# Editing an antibody against the pilus assembly protein HicB

The target is HicB from Secundilactobacillus, possibly just one domain of it: MTTQDHLGNDIELNLTLDAQLYSRLTAIAADKGLPLNAYIVSVLEQVKVSETFEKRQVIGQQVTGRALAADDLVSVAGIYYRYQLADQRPVDPSAKYVVIAANGNSLTLRQL

The starting binder is an antibody Fv: VH: EVQLVESGGGLVQPGGSLRLSCAASGFTLSDYSMHWVRQAPGKGLEWVASIFSLVGRTSYADSVKGRFTISADTSKNTAYLQMNSLRAEDTAVYYCARLQRSDDGSPYFAYWGQGTLVTVSS VL: DIQMTQSPSSLSASVGDRVTITCRASQSIDILLAWYQQKPGKAPKLLIYSASTLQSGVPSRFSGSRSGTDFTLTISSLQPEDFATYYCQQLLSKPLTFGQGTKVEIK

Predicted structure:
Amino acid sequence: MTTQDHLGNDIELNLTLDAQLYSRLTAIAADKGLPLNAYIVSVLEQVKVSETFEKRQVIGQQVTGRALAADDLVSVAGIYYRYQLADQRPVDPSAKYVVIAANGNSLTLRQL
Amino acid sequence: EVQLVESGGGLVQPGGSLRLSCAASGFTLSDYSMHWVRQAPGKGLEWVASIFSLVGRTSYADSVKGRFTISADTSKNTAYLQMNSLRAEDTAVYYCARLQRSDDGSPYFAYWGQGTLVTVSS
Amino acid sequence: DIQMTQSPSSLSASVGDRVTITCRASQSIDILLAWYQQKPGKAPKLLIYSASTLQSGVPSRFSGSRSGTDFTLTISSLQPEDFATYYCQQLLSKPLTFGQGTKVEIK
Repeated sequence: MTTQDHLGNDIELNLTLDAQLYSRLTAIAADKGLPLNAYIVSVLEQVKVSETFEKRQVIGQQVTGRALAADDLVSVAGIYYRYQLADQRPVDPSAKYVVIAANGNSLTLRQL
Repeated sequence: EVQLVESGGGLVQPGGSLRLSCAASGFTLSDYSMHWVRQAPGKGLEWVASIFSLVGRTSYADSVKGRFTISADTSKNTAYLQMNSLRAEDTAVYYCARLQRSDDGSPYFAYWGQGTLVTVSS
Repeated sequence: DIQMTQSPSSLSASVGDRVTITCRASQSIDILLAWYQQKPGKAPKLLIYSASTLQSGVPSRFSGSRSGTDFTLTISSLQPEDFATYYCQQLLSKPLTFGQGTKVEIK
């Protein structure tokens, strides 16, 4: 999807959205009386640079399966996160996991 | 120095309620998973509940779900166990404990309070 | 839930004896097992974590080992202060279950 709202300093980018995500965003934007692109931009404008920058730096970090035991939380780079496993299987404490996504206080981990 | 001090135990009738406290010192309680473990007289240890208050996550043993509520007040550096609908089988010494992790992430309990006795009797 | 089967339930031993206590997990828990000592009226005291790592301040006569899902606590030469009840605990997943305990008594 390409959006262009202003001349000058605006940057265009192309996004490929999952159909379910597209439908959800479209429905929310319609409920708010906004064009889809305006709604998407308003959501992105709420992202804080320090929070986003910090969470992007955790993608690719590895944790031991033992660190996932006993608790619903994992410490990555000194910060505690909730986690979910990409394959939704039980933790294998002898394995290693890599952070493949970060969303708010939640990480998605994939077994290596 | 890490210390955990439980309080609030006592004698209560079946169906009654008590609130236990675990006052922490020497560390920030919200940085750790805090657990309650109980021991009935002459019996073994039973894990009861946990809280990681930084993100508000709680868990309970099946034997206490729906009756017990674990919480924390970070301004007082204290965890709580609210025990409702108490039964004779809840009679135990209740310990609080702090979860630690080794360098490879392995968890364990190195710090325990002294325990507080709850007696549920007619 | 992961069951921890601890044996024996009790044993009698003399000072100087070698004492062995075992726990078996009902499924693989890797090395995620701790051993505790408890004396009457006191909280549990950590001896061993990660199956075989000795906690700071614990005497070297205590050792832990693992073979698959079988875990062993060994006291190489029993001392008078070692008469107590010992518990294993699995720390892989909640509920964080304990063995039923082993009481070590004076023969």

The site centers on a target loop running from A69 to L73, which includes the acidic pair D71 and D72. Around it lie helical R66 and A67, strand residues T64, Y80 and R82, and a second loop bearing V91, P93 and S94.

All structures here are computed, as is every verdict on binding, and none is measured. Residues are numbered sequentially along each chain. Each trial edits the best design so far, called the parent, and is compared with it.

## Heavy-chain H35→K

H35→K, in CDR-H1, is predicted to be helpful. Histidine only grazes target D71, whereas the longer, positively charged lysine forms a salt bridge with it, a likely source of the gain. Nearby charges also rearrange: light-chain K94 pairs with target D72, and heavy-chain R101 loses its bridge to D71. This design becomes the parent.

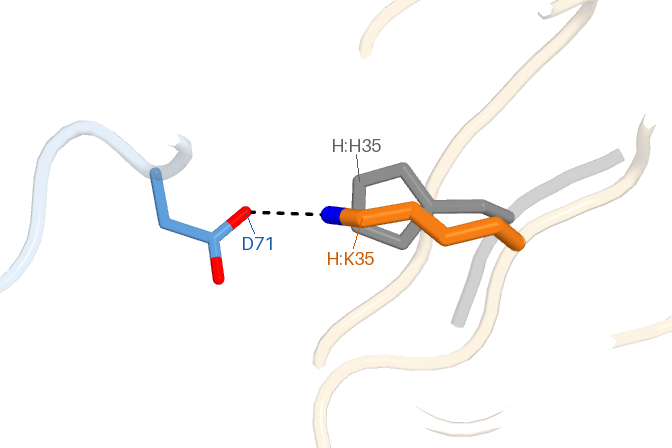
Heavy-chain H35→K beside target D71, with the old side chain gray, the new one orange and target residues blue. Here and below, any dashes link polar atoms that lie close in one sampled model; the description keeps to bonds found in a majority of the models.

## Heavy-chain S106→R

S106→R, in CDR-H3, is predicted to be very harmful. The serine just brushes target R66, and the arginine variant cannot be placed reliably on the target. A bulky cation beside another arginine could cause crowding or repulsion, though the uncertain structure cannot confirm either. Serine stays.

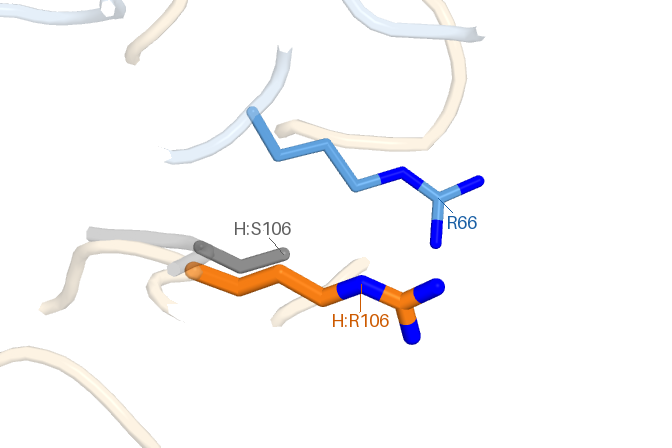
Heavy-chain S106→R near target R66, with the variant laid onto the parent's pose.

## Heavy-chain A110→D

A110→D, at the base of CDR-H3, ranks higher. Neither residue makes lasting contact with the target, but heavy-chain R101 recovers its salt bridge to target D71. An indirect effect on the loop's shape is possible, though the contacts do not establish one. The new parent carries K35 and D110.

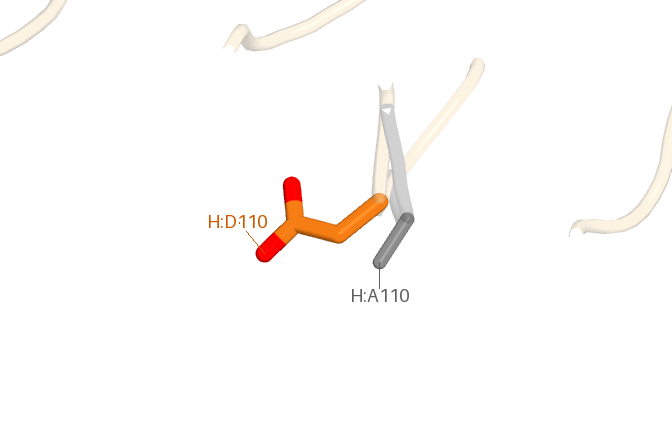
Heavy-chain A110→D, with the old binder laid onto the new pose and no target residue close enough to draw.

## Heavy-chain S53→A

S53→A, in CDR-H2, is predicted to be harmless. Neither side chain engages the target consistently, so the serine hydroxyl seems dispensable. With nothing gained, the parent stands.

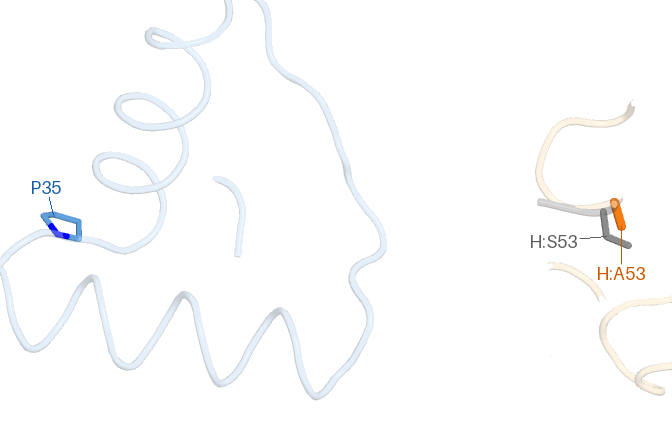
Heavy-chain S53→A near target P35.

## Heavy-chain K35→H

Restoring histidine with K35→H ranks lower. The salt bridge to target D71 dwindles to a glancing contact, and light-chain K94 lets go of target D72. This mirrors the first trial and supports lysine's value even with D110 present. K35 is kept.

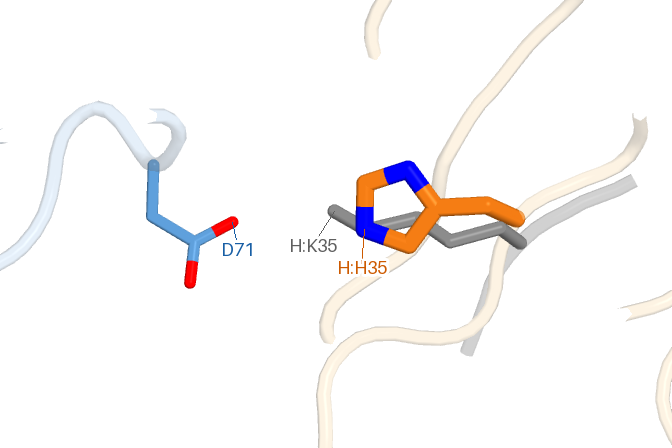
Heavy-chain K35→H beside target D71.

## Heavy-chain V55→I

V55→I, in CDR-H2, is predicted to be tolerated. Both branched hydrophobic side chains rest against target L73. The variant adds a backbone hydrogen bond to target R82 and loses the bridge from heavy-chain R101 to target D71. The extra carbon brings no clear benefit, so valine remains.

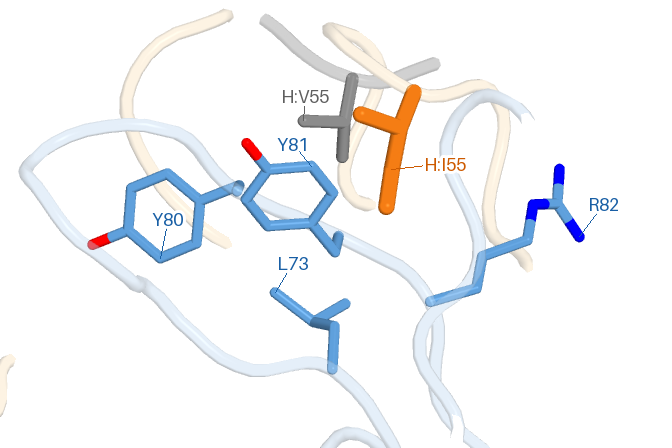
Heavy-chain V55→I among target L73, Y80, Y81 and R82.

## Heavy-chain G105→A

G105→A, in CDR-H3, is predicted to diminish binding. Glycine skims target T64, R66 and A67, while alanine presses against the latter two. Its heavy-chain neighbors suffer: R101 loses its hydrogen bond to the A67 backbone and its bridge to D71, and D104 loses its backbone hydrogen bond to T64. Even a methyl group appears to push the loop out of place, and glycine is retained.

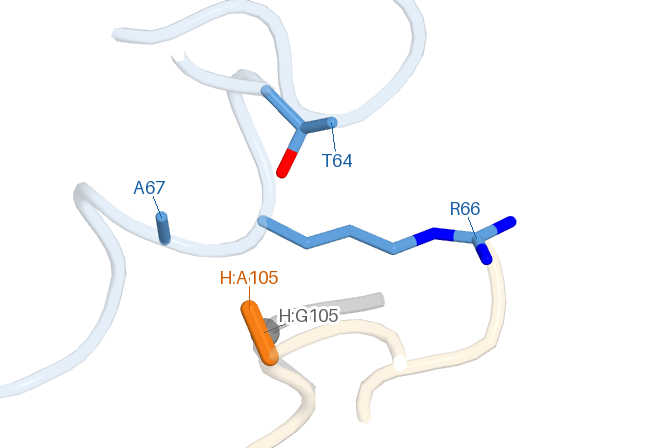
Heavy-chain G105→A next to target T64, R66 and A67.

## Heavy-chain P107→T

P107→T, also in CDR-H3, ranks far lower. The proline ring lies against target A69 and A70, and with threonine the model finds no dependable binding arrangement. Proline probably supplies both a compact nonpolar surface and a backbone constraint that threonine lacks. The edit is dropped.

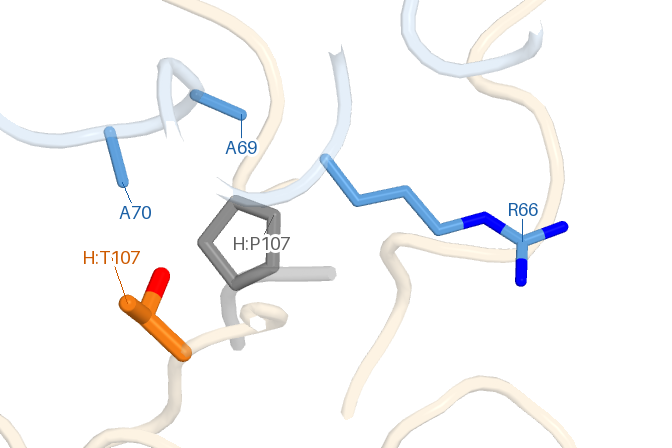
Heavy-chain P107→T near target R66, A69 and A70.

## Heavy-chain S106→M

S106→M is predicted to be severely damaging. Methionine makes fuller contact with target R66 than serine does. Heavy-chain G56 also gains a backbone hydrogen bond to target R82, and light-chain L32 meets target A69.

However, heavy-chain R101 loses its hydrogen bond to the R66 backbone, and heavy-chain D104 loses its links to both T64 and R66. Since neutral methionine and charged arginine both fare badly here, bulk is the likelier shared problem. The parent keeps serine.

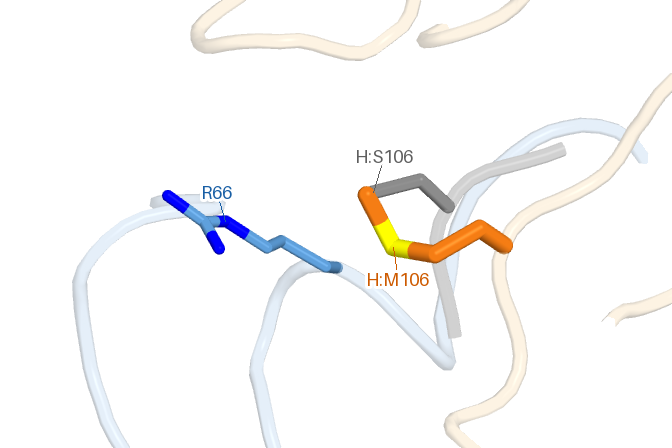
Heavy-chain S106→M beside target R66.

## Heavy-chain D104→Y

D104→Y, in CDR-H3, is predicted to diminish binding sharply. Aspartate forms a salt bridge with target R66 and a backbone hydrogen bond to target T64, whereas tyrosine hardly reaches either. A large neutral ring seems a poor substitute for a short acid facing arginine. D104 stays.

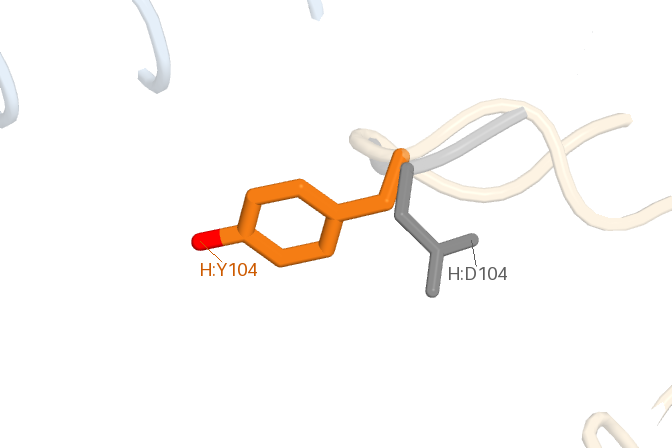
Heavy-chain D104→Y, with the old binder laid onto the new pose and no target residue close enough to draw.

## Light-chain D30→S

D30→S, in CDR-L1, ranks much lower. Aspartate pairs with target R66 and sits against target P93 and S94, but serine keeps only the P93 contact. Heavy-chain R57 also loses its bridge to target D72. Together with the previous trial, this suggests that R66 favors acidic partners from both chains. The edit is discarded.

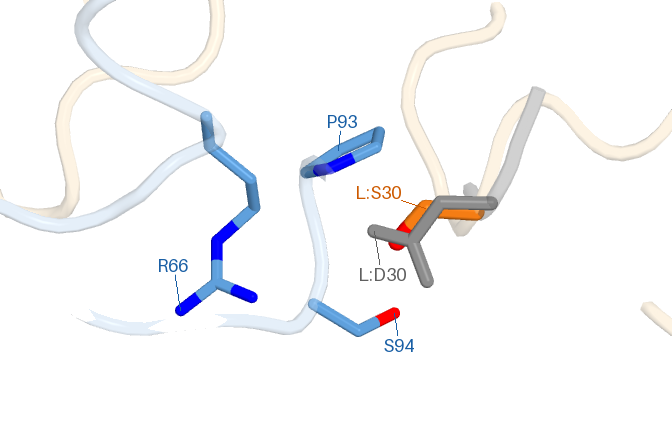
Light-chain D30→S near target R66, P93 and S94.

## Light-chain L96→G

L96→G, in CDR-L3, is predicted to be harmful. Leucine nestles against target A70, and glycine has no side chain to maintain that contact. The small alanine probably relies on the binder to fill the space around it. Leucine is kept.

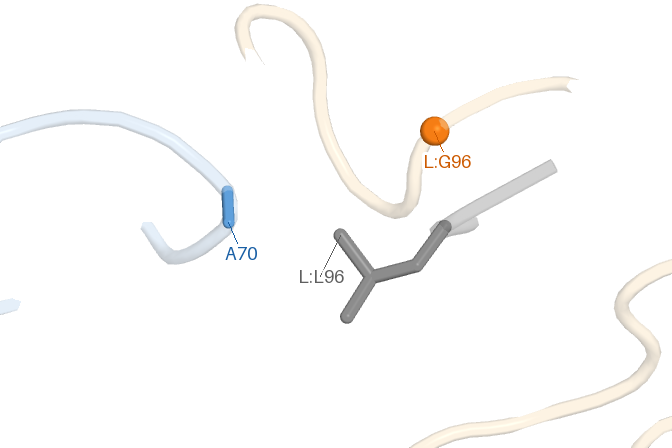
Light-chain L96→G beside target A70.

## Light-chain L92→F

L92→F, also in CDR-L3, ranks lower. Phenylalanine preserves the backbone-to-backbone hydrogen bond with target A70 and the contact with target P93, and it also reaches target V91. These contacts do not explain the decline. The parent is unchanged.

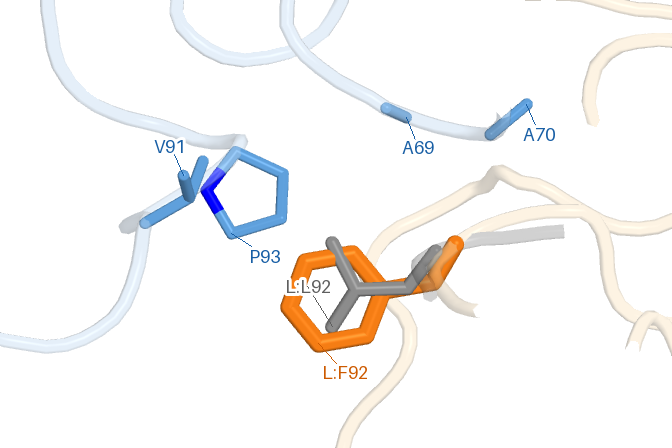
Light-chain L92→F among target A69, A70, V91 and P93.

## Heavy-chain G56→N

G56→N, in CDR-H2, ranks about level with the parent. Neither residue holds a persistent target contact in this comparison, so the amide seems to be accommodated without finding a partner. Glycine remains.

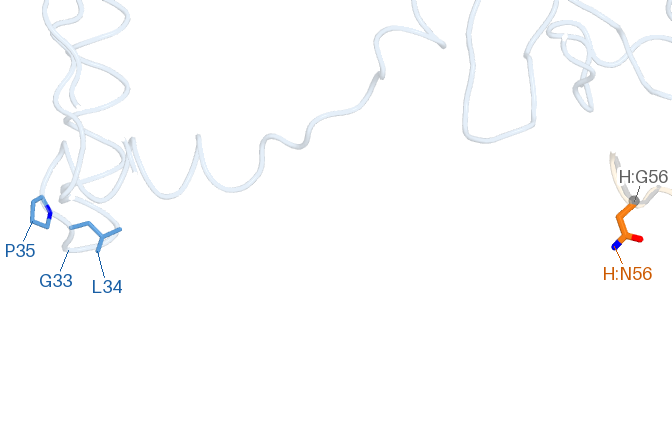
Heavy-chain G56→N near target G33, L34 and P35.

## Heavy-chain S53→N

S53→N is predicted to be harmless. Like serine and alanine, asparagine forms no stable contact with the target. Heavy-chain R101 loses its bridge to target D71 at no evident cost, which hints that this bridge is not decisive. The edit is not carried forward.

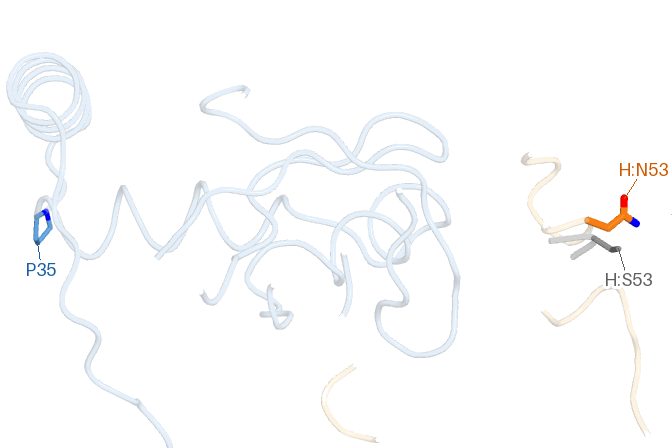
Heavy-chain S53→N near target P35.

## Heavy-chain R57→Y

R57→Y, in CDR-H2, is predicted to boost binding. Arginine forms a salt bridge with target D72 and touches L73 and R82, but that puts it close to R82's positive charge. Tyrosine lies along target D71, D72 and L73 and hydrogen-bonds to both the side chain and backbone of D72.

Heavy-chain V55 and G56 gain backbone hydrogen bonds to R82, while the bridge from heavy-chain R101 to D71 disappears again. The likely advantage is that tyrosine still engages D72 while relieving repulsion from R82. This design becomes the parent.

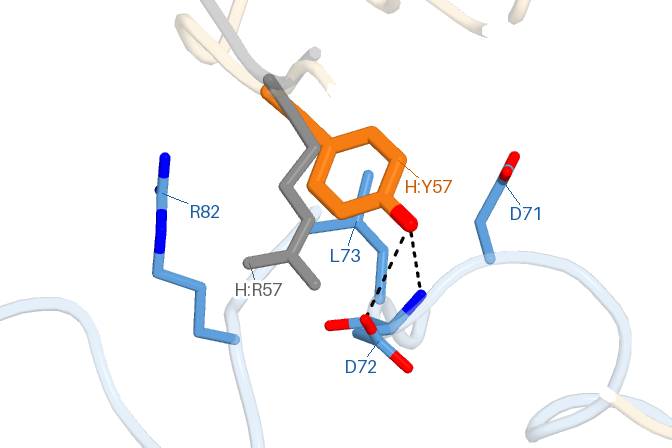
Heavy-chain R57→Y among target D71, D72, L73 and R82.

## Heavy-chain R101→L

R101→L, in CDR-H3, is predicted to be highly damaging. Arginine hydrogen-bonds to the target backbone at R66, A67 and A69, while leucine's side chain cannot donate hydrogen bonds and merely grazes target Y80. The parent already lacks R101's bridge to D71, so the penalty probably reflects the loss of that backbone grip. Arginine is retained.

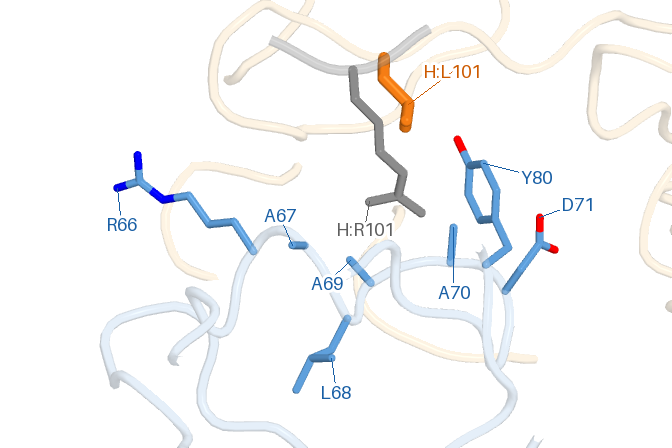
Heavy-chain R101→L near target R66 through D71 and Y80.

## The resulting design

The best design carries heavy-chain H35→K + A110→D + R57→Y. It ranks far higher than the start, and its interface is predicted with confidence.

Its sequence is: VH: EVQLVESGGGLVQPGGSLRLSCAASGFTLSDYSMKWVRQAPGKGLEWVASIFSLVGYTSYADSVKGRFTISADTSKNTAYLQMNSLRAEDTAVYYCARLQRSDDGSPYFDYWGQGTLVTVSS VL: DIQMTQSPSSLSASVGDRVTITCRASQSIDILLAWYQQKPGKAPKLLIYSASTLQSGVPSRFSGSRSGTDFTLTISSLQPEDFATYYCQQLLSKPLTFGQGTKVEIK

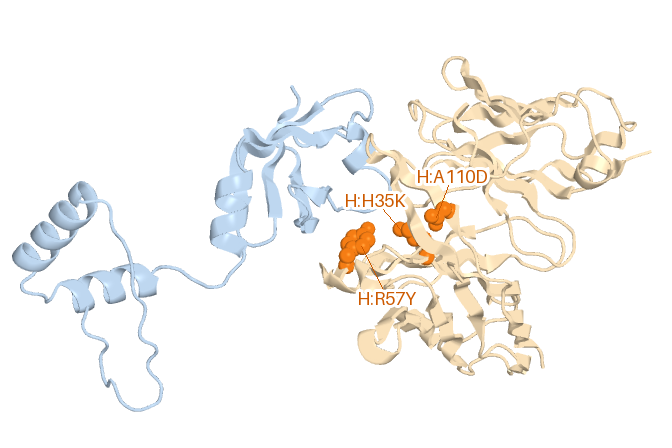
The final complex, with the target pale blue, the binder pale orange and side chains that differ from the start as orange spheres.

## What this target wants from a binder

The predictions favor matching each charged patch locally. Target R66 wants the acids at heavy-chain D104 and light-chain D30. Target D71 favors lysine at heavy-chain 35, alongside a hydrogen bond from heavy-chain S33. Target D72 pairs with light-chain K94, but at heavy-chain 57, close to target R82, neutral tyrosine does better than arginine.

Backbone recognition and nonpolar fit also appear to carry the interface. Heavy-chain R101 holds the target backbone at R66, A67 and A69, while heavy-chain P107 and light-chain L96 cover A70. Heavy-chain F52 and V55 meet target L73 and Y80, and light-chain 92 prefers leucine to phenylalanine. Aspartate is favored at heavy-chain 110 for unclear reasons, and heavy-chain 53, 55 and 56 tolerate the modest changes tried.

The predictions argue against adding bulk at heavy-chain G105 or S106, removing the acids facing R66, stripping light-chain L96 of its side chain, or replacing heavy-chain R101 or P107. Extra contact is no guarantee of better predicted binding, especially when it costs polar interactions already in place.